# Mutations at the interface of a minibinder with TsaE

The binder covers a surface of loops, strand residues and a short helical stretch on TsaE, a bacterial tRNA threonylcarbamoyladenosine biosynthesis protein. It is 63 residues long and meets this surface with two helices.

Target sequence: MTWSLVSKSVEETVSVGKKLGTLLQGGDFVALQGELGAGKTQLAKGIAEGLGVDPSIPVTSPTYTLLNVYSGRLPFYHFDLYRLHGGQDLLDLGFDEYFHGDGICLVEWAERLQEMLPDDYLLITMSHVGDDCRSLSFTSSGSRGEQLIRLLMDDDNEKMF

Starting binder sequence: MKSELELVIEDFENFLKFVEENIKKMDEEGYTEEQKDNDFETFEASLKLFFKLIKYYARKEAQ

Here is the predicted structure of the unmutated complex.
Amino acid sequence: MTWSLVSKSVEETVSVGKKLGTLLQGGDFVALQGELGAGKTQLAKGIAEGLGVDPSIPVTSPTYTLLNVYSGRLPFYHFDLYRLHGGQDLLDLGFDEYFHGDGICLVEWAERLQEMLPDDYLLITMSHVGDDCRSLSFTSSGSRGEQLIRLLMDDDNEKMF
Amino acid sequence: MKSELELVIEDFENFLKFVEENIKKMDEEGYTEEQKDNDFETFEASLKLFFKLIKYYARKEAQ
């Protein structure tokens, strides 16, 4: 299932993330793709807010840390796997405990996981559309991903009113 | 051409530099104890992952 929307501002991007964060459940996996500056960290800010992470906690890019950890109503794990080179043989390095655990995973460069990628996940692809506008494309893998997209679509229709 | 082990060690060095810079920022910006605890929880989790990566690639290169 695929659904798309256009965000016209940073505030809209954060708002979409916040709605998603209110819907996420333990064990949910969100793959996040997009070029540098596509708004990925702003979406992550929204997700953290929707999970109830203390608003005084800065949400930043995990580029140098590989993993940023936050505490909301559930543990929130924000990975960037860009630097994970030669990863085809990395099956048992502890990533699996996060990806199949009780927390929420938001994973940039998730394609590096290959066989470690869960069967059931939500993919978000972000891209520039001009100025401050961003295209957010939501693609499901499995029934949970599909459910998340339907819940986001229902919320978007209600906001139109 | 850098080996996989050399690349992951460079990434670990960049991580340590980031931690040093972040600790300065905590002091300069007057972080609360909760903000500090969150950052150190991230640093500990990240350190554990880097150690596993370094150990893996060190053993692979020794083959």
């Amino acid at each position: 299932m695929t659904w798309s929307l256009v965000s016209k501002s940073v505030e809209e991007t954060v708002s979409v993330g916040k709605k998603l964060g209110t819907l996420l459940q333990g064990g949910d996996f969100v793959a996040l793709q997009g070029e540098l500056g596509a708004g990925k960290t702003q979406l992550a800010k929204g997700i953290a807010e929707g999970l109830g992470v203390d608003p005084s906690i800065p949400v930043t890019s995990p580029t140098y840390t590989l993993l940023n950890v936050y505490s909301g109503r559930l543990p929130f794990y924000h990975f960037d796997l860009y630097r994970l080179h030669g990863g085809q043989d990395l099956l048992d390095l502890g990533f699996d405990e996060y990806f199949h655990g009780d927390g929420i995973c938001l994973v940039e460069w998730a394609e590096r996981l290959q066989e470690m990628l869960p069967d059931d996940y939500l993919l978000i692809t972000m891209s520039h559309v001009g100025d401050d506008c961003r295209s957010l494309s939501f693609t499901s893998s499995g029934s949970r991903g599909e459910q998340l997209i339907r819940l986001l679509m229902d919320d978007d229709n209600e906001k139109m009113f | 051409m850098k080996s996989e082990l050399e690349l992951v060690i460079e990434d670990f060095e960049n991580f340590l530099k980031f931690v040093e810079e972040n600790i300065k920022k905590m002091d300069e910006e007057g972080y609360t104890e909760e903000q500090k605890d969150n950052d150190f929880e991230t640093f500990e989790a990240s350190l554990k992952l880097f150690f596993k990566l370094i150990k893996y690639y060190a053993r692979k290169e020794a083959q």

All structures, and all judgments of whether a mutation helps, harms or preserves binding, are computed rather than measured. Each trial modifies the current lead, initially the starting binder, and is ranked against it. TsaE residues are marked as the target's, and all others belong to the binder.

## Val18, Gln34 and Asp46

With valine in place of Phe18, glutamine in place of Glu34 and aspartate in place of Ser46, the design ranks far lower. Ser46 hydrogen-bonds to the backbone of target Thr65 and Leu67, whereas aspartate bonds to target Leu66 and Leu67. Burying a charge here may be costly. Val18 also loses phenylalanine's contact with target Thr65.

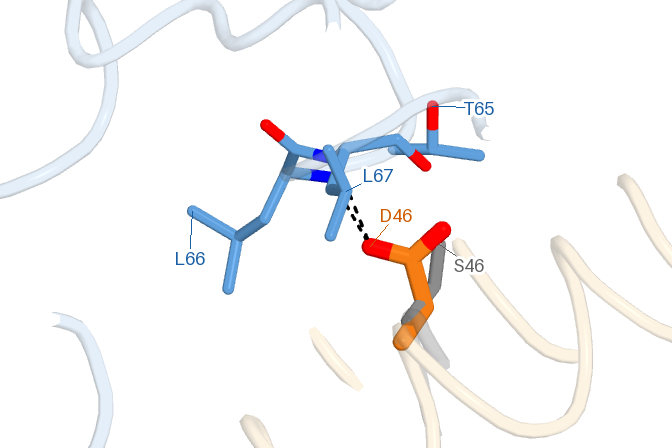
Aspartate (orange) in place of Ser46 (gray), beside target Thr65, Leu66 and Leu67 (blue). In every panel, a dashed line is a polar contact in that particular model; some don't hold up in repeat predictions, and the text doesn't count them.

## Leu35, Thr46 and Ile49

Leucine in place of Gln35, threonine in place of Ser46 and isoleucine in place of Leu49 rank much lower together. No reliable binding arrangement emerges. Leucine cannot reproduce Gln35's hydrogen bond to the backbone of target Ser56, and branching near the backbone may fit poorly at positions 46 and 49.

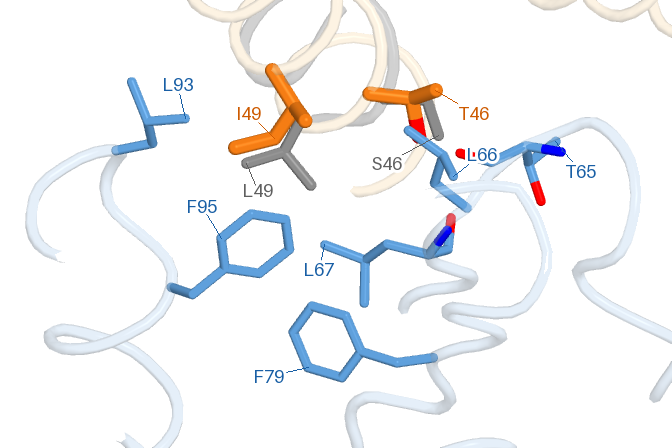
Isoleucine in place of Leu49 and threonine in place of Ser46, overlaid on the earlier pose near target Thr65, Leu67 and Phe95.

## Ile41, Ala49 and Met56

The rank falls sharply with isoleucine in place of Glu41, alanine in place of Leu49 and methionine in place of Tyr56. Position 41 still meets target Val69, but Ala49 no longer reaches target Leu67 and Met56 loses target Leu93. Thinner hydrophobic packing is a plausible cause.

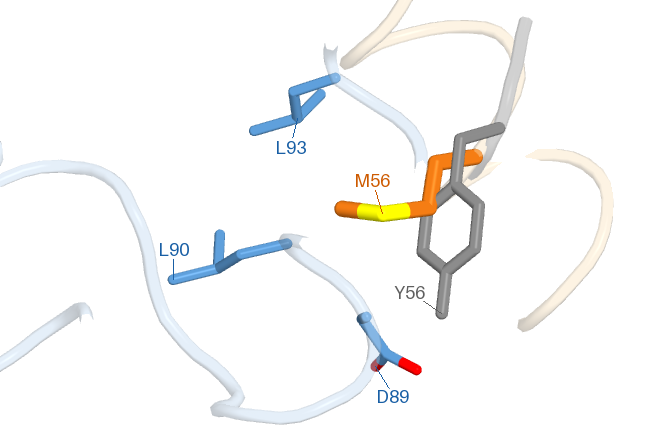
Methionine in place of Tyr56, near target Asp89, Leu90 and Leu93.

## Val18, Asp34 and Met52

A variant with valine in place of Phe18, aspartate in place of Glu34 and methionine in place of Lys52 ranks lower. Asp34 keeps a negative charge near target Asp54, and Met52 keeps the contact with target Leu93. Positions 18, 42 and 46 lose packing against target Thr65, although this does not establish the cause.

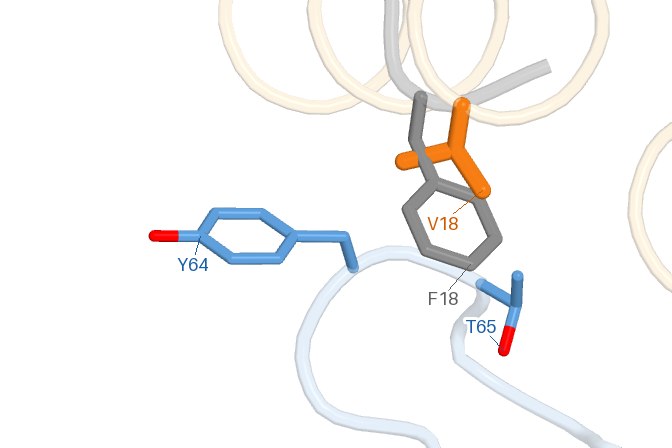
Valine in place of Phe18, beside target Tyr64 and Thr65.

## Asp46, Tyr49 and Trp50

This trial puts aspartate in place of Ser46, tyrosine in place of Leu49 and tryptophan in place of Phe50, and ranks far lower. The binder cannot be placed with confidence. A new charge and two larger side chains may overcrowd the area around target Leu66 and Leu67.

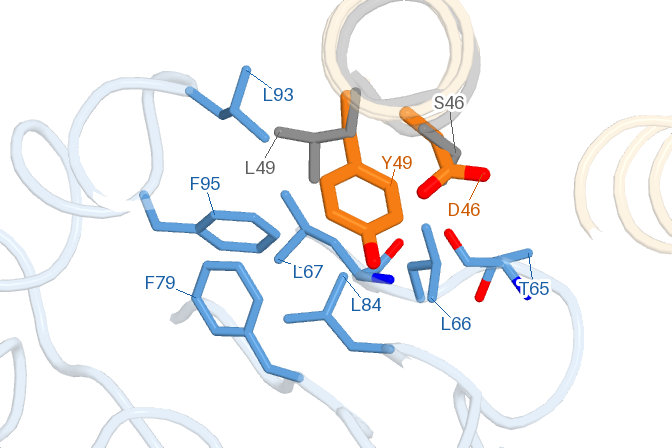
Tyrosine in place of Leu49 and aspartate in place of Ser46, overlaid on the earlier pose near target Thr65, Leu67 and Phe95.

## Asn50, Val56 and Asn57

Asparagine in place of Phe50, valine in place of Tyr56 and asparagine in place of Tyr57 give a much lower rank. Phe50 rests against target Leu66, and Tyr56 against target Asp89 and Leu93. Their smaller replacements only graze the surface, suggesting that the rings supply useful bulk.

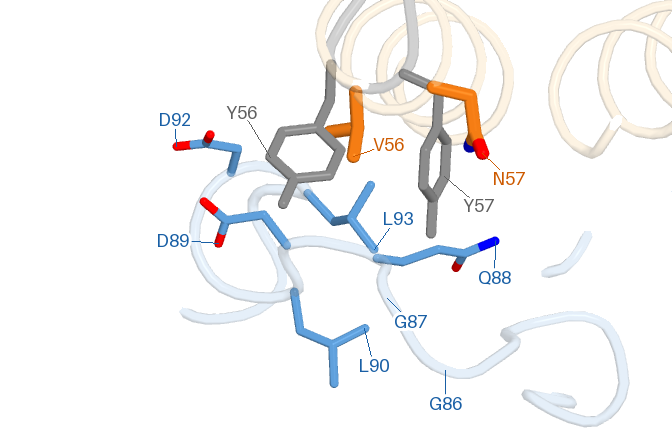
Valine in place of Tyr56 and asparagine in place of Tyr57, near target Gln88, Asp89 and Leu93.

## Met8, Asp14 and Tyr18

With methionine in place of Val8, aspartate in place of Asn14 and tyrosine in place of Phe18, the design ranks higher and becomes the current lead. Asp14 stays against target Tyr64 and adds a salt bridge to target Arg83. Tyr18 preserves the ring's contacts with target Tyr64 and Thr65, while the longer Met8 just reaches target Arg83 and Leu84. No single mutation can be credited.

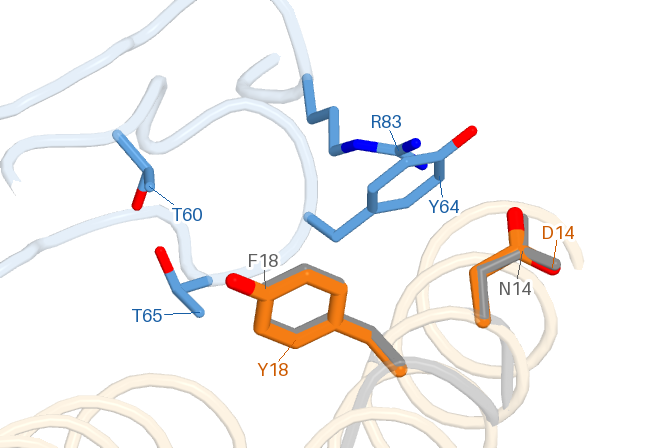
Tyrosine in place of Phe18 and aspartate in place of Asn14, with target Tyr64, Thr65 and Arg83.

## Arg35, Asp46 and Arg52

Arginine in place of Gln35, aspartate in place of Ser46 and arginine in place of Lys52 rank far lower as a set. Arg35 lies against target Pro58, giving up the hydrogen bond to target Ser56. Asp46 again bonds to the target backbone, which may not repay the cost of removing water from its carboxylate.

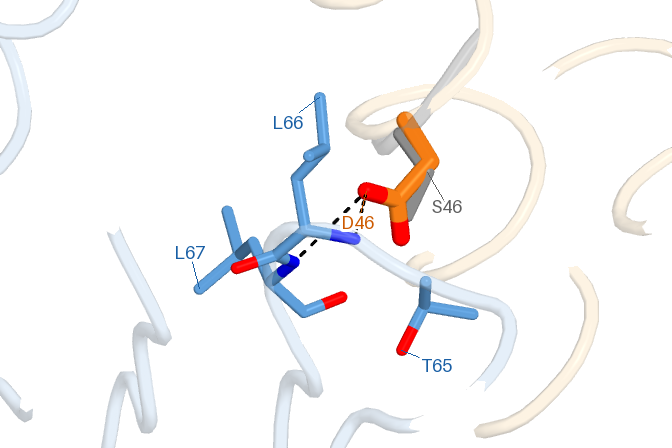
Aspartate in place of Ser46, against target Thr65, Leu66 and Leu67.

## Lys11, Trp14 and Asn50

A much lower rank follows from lysine in place of Asp11, tryptophan in place of Asp14 and asparagine in place of Phe50. The modelled complex is unreliable. Both aspartates that pair with target Arg83 are gone, and lysine may repel that arginine.

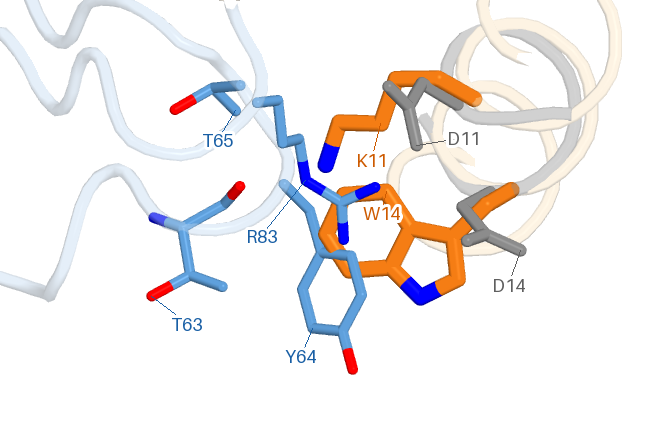
Tryptophan in place of Asp14 and lysine in place of Asp11, overlaid on the earlier pose near target Tyr64 and Arg83.

## Met14, Leu18 and His35

Methionine in place of Asp14, leucine in place of Tyr18 and histidine in place of Gln35 leave the rank about level, so the current lead stays. Position 14 loses its salt bridge and position 35 its hydrogen bond, but Met14 and Leu18 still cover target Tyr64. New contacts may compensate: Glu4 meets target His85, and Thr32 hydrogen-bonds to target Ser56.

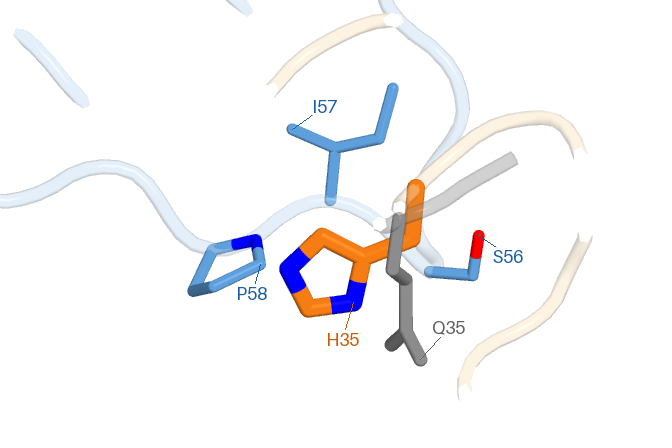
Histidine in place of Gln35, near target Ser56, Ile57 and Pro58.

## Lys34, Asp49 and His57

The design ranks far lower with lysine in place of Glu34, aspartate in place of Leu49 and histidine in place of Tyr57. Its placement is uncertain. In the current lead, Leu49 sits among target Leu67, Gly94 and Phe95, a nonpolar patch that probably disfavors a charge.

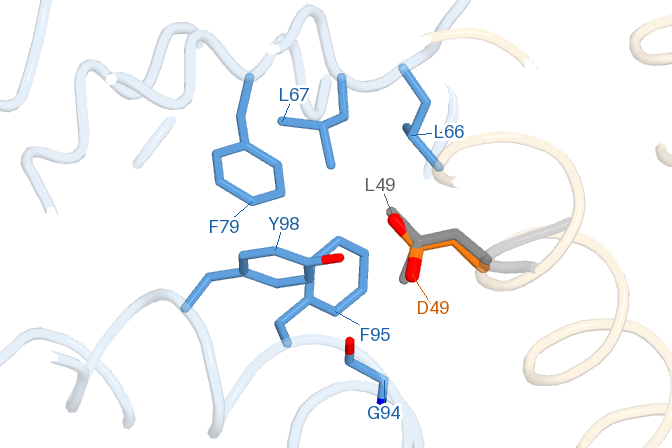
Aspartate in place of Leu49, overlaid on the earlier pose near target Leu67, Phe95 and Tyr98.

## Gln14, Tyr42 and Asp53

Combining glutamine in place of Asp14, tyrosine in place of Thr42 and aspartate in place of Leu53 lowers the rank greatly. No dependable pose results. Tyrosine may be too large where Thr42 bonds to the backbone of target Val69, and aspartate seems ill suited to replace leucine against target Leu84 and Leu90.

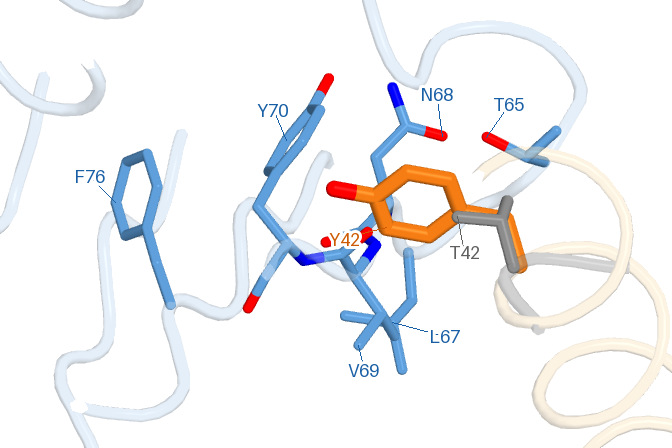
Tyrosine in place of Thr42, overlaid on the earlier pose near target Thr65, Asn68 and Val69.

## Met38, Met42 and Leu52

With methionine in place of both Asn38 and Thr42, and leucine in place of Lys52, the variant ranks much lower. Both hydrogen bonds to the backbone of target Val69 disappear, and the binder shifts. The methionines still contact the target, which suggests that packing alone is a poor substitute for polar pairing along this strand.

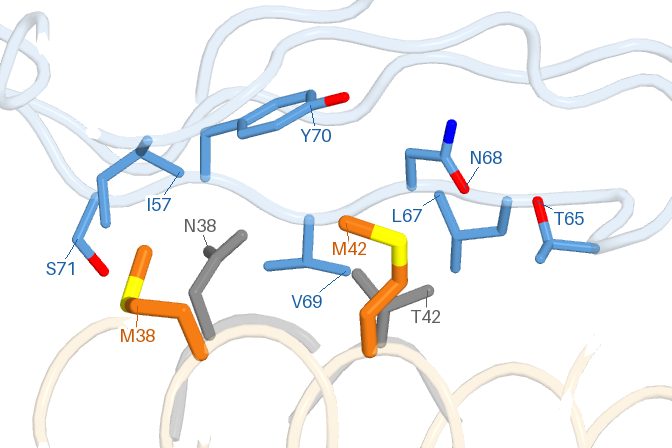
Methionine in place of Thr42 and of Asn38, with target Ile57, Asn68, Val69 and Tyr70.

## Val18, His35 and Val46

Valine in place of Tyr18, histidine in place of Gln35 and valine in place of Ser46 send the rank far lower. The structure is too uncertain to assign contacts. One possible cause is that Val46 lacks the hydroxyl that serine offers the target backbone.

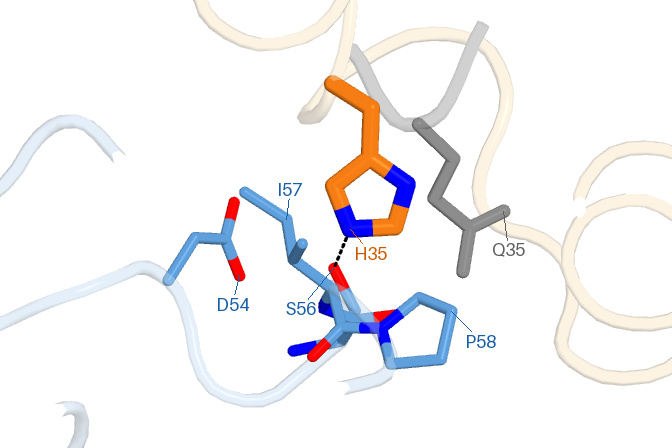
Histidine in place of Gln35, with target Asp54, Ser56, Ile57 and Pro58.

## Arg46, Ile49 and Trp50

A design carrying arginine in place of Ser46, isoleucine in place of Leu49 and tryptophan in place of Phe50 ranks far lower. It adopts a different pose, in which position 46 loses its backbone hydrogen bonds and Trp50 has no consistent contact. Arginine probably cannot fit the space that serine occupies.

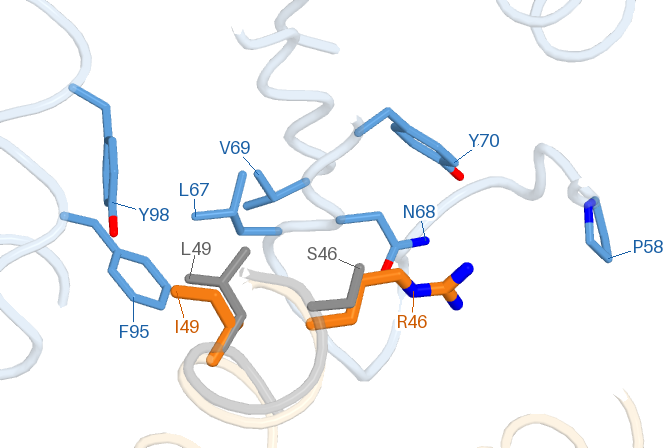
Isoleucine in place of Leu49 and arginine in place of Ser46, with the old binder overlaid on the new pose near target Leu67, Val69 and Phe95.

## Glu7, Ala11 and Asn52

Glutamate in place of Leu7, alanine in place of Asp11 and asparagine in place of Lys52 rank higher together, and all three join the current lead. Glu7 hydrogen-bonds to target His85 and Asn52 to the backbone of target Leu93, where their predecessors make little or no contact. Leu49 also gains target Tyr98, and Leu53 gains target Phe95. These additions may outweigh the loss of Asp11's salt bridge to target Arg83, which still pairs with Asp14.

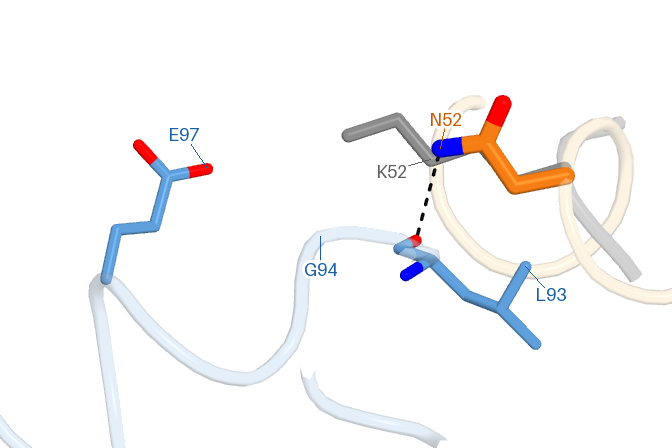
Asparagine in place of Lys52, near target Leu93, Gly94 and Glu97.

## Asp8, Gln34 and Arg41

With aspartate in place of Met8, glutamine in place of Glu34 and arginine in place of Glu41, the design ranks lower. All three form hydrogen bonds: Asp8 to target His85 and Gly86, Gln34 to target Asp54 and Arg41 to target Ser71. However, positions 8, 49 and 53 lose packing against target Leu84, Tyr98 and Phe95, respectively, which may matter more.

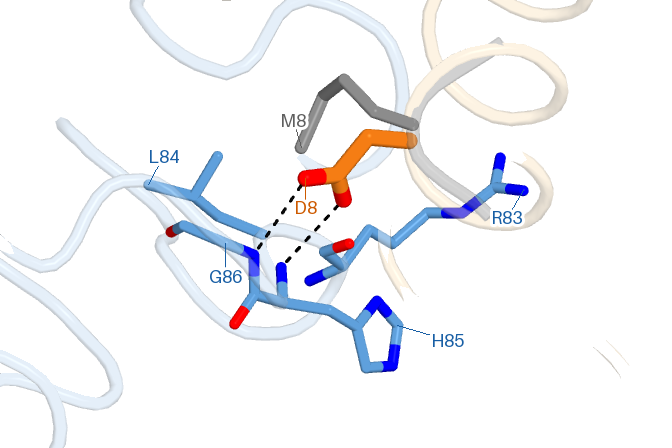
Aspartate in place of Met8, near target Leu84, His85 and Gly86.

## The final design and what the predictions favor

The best design carries Glu7, Met8, Ala11, Asp14, Tyr18 and Asn52. It ranks far higher than the starting binder, and its interface is predicted with confidence.

Final binder sequence: MKSELEEMIEAFEDFLKYVEENIKKMDEEGYTEEQKDNDFETFEASLKLFFNLIKYYARKEAQ

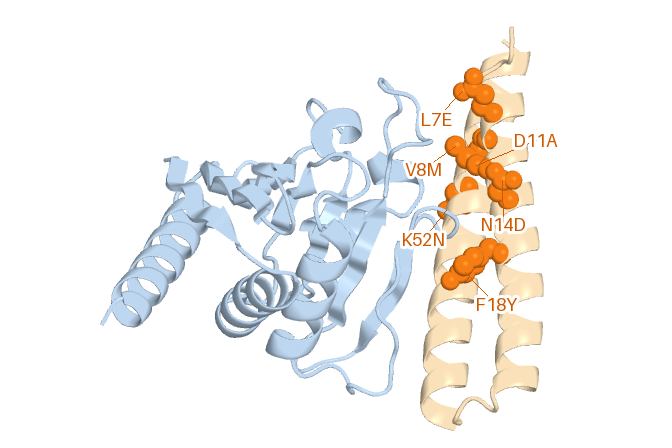
The final complex, with the target in pale blue, the binder in pale orange and the mutated side chains as orange spheres.

Because every trial combines mutations, preferences at single positions are inferences. On the binder's second helix, the predictions favor compact polar side chains that hydrogen-bond to the target backbone: Asn38 and Thr42 at target Val69, Ser46 at target Thr65 and Leu67, and Asn52 at target Leu93. Beside them, Leu49, Phe50 and Leu53 cover a hydrophobic patch formed by target Leu66, Leu67, Leu84, Phe95 and Tyr98. The rings of Tyr56 and Tyr57 extend the interface to target His85, Gln88 and Leu93.

The first helix appears more tolerant. The favored arrangement has bulky side chains at positions 15 and 18 against target Tyr64, an acidic partner for target Arg83 at position 11 or 14, nonpolar Met8 against target Leu84, and Glu7 bonded to target His85.

The predictions argue most consistently against replacing Ser46 or Leu49, since every variant that alters either ranks far lower. They also disfavor bulky residues at position 42, smaller ones at positions 50, 56 and 57, and charges in place of hydrophobic packing.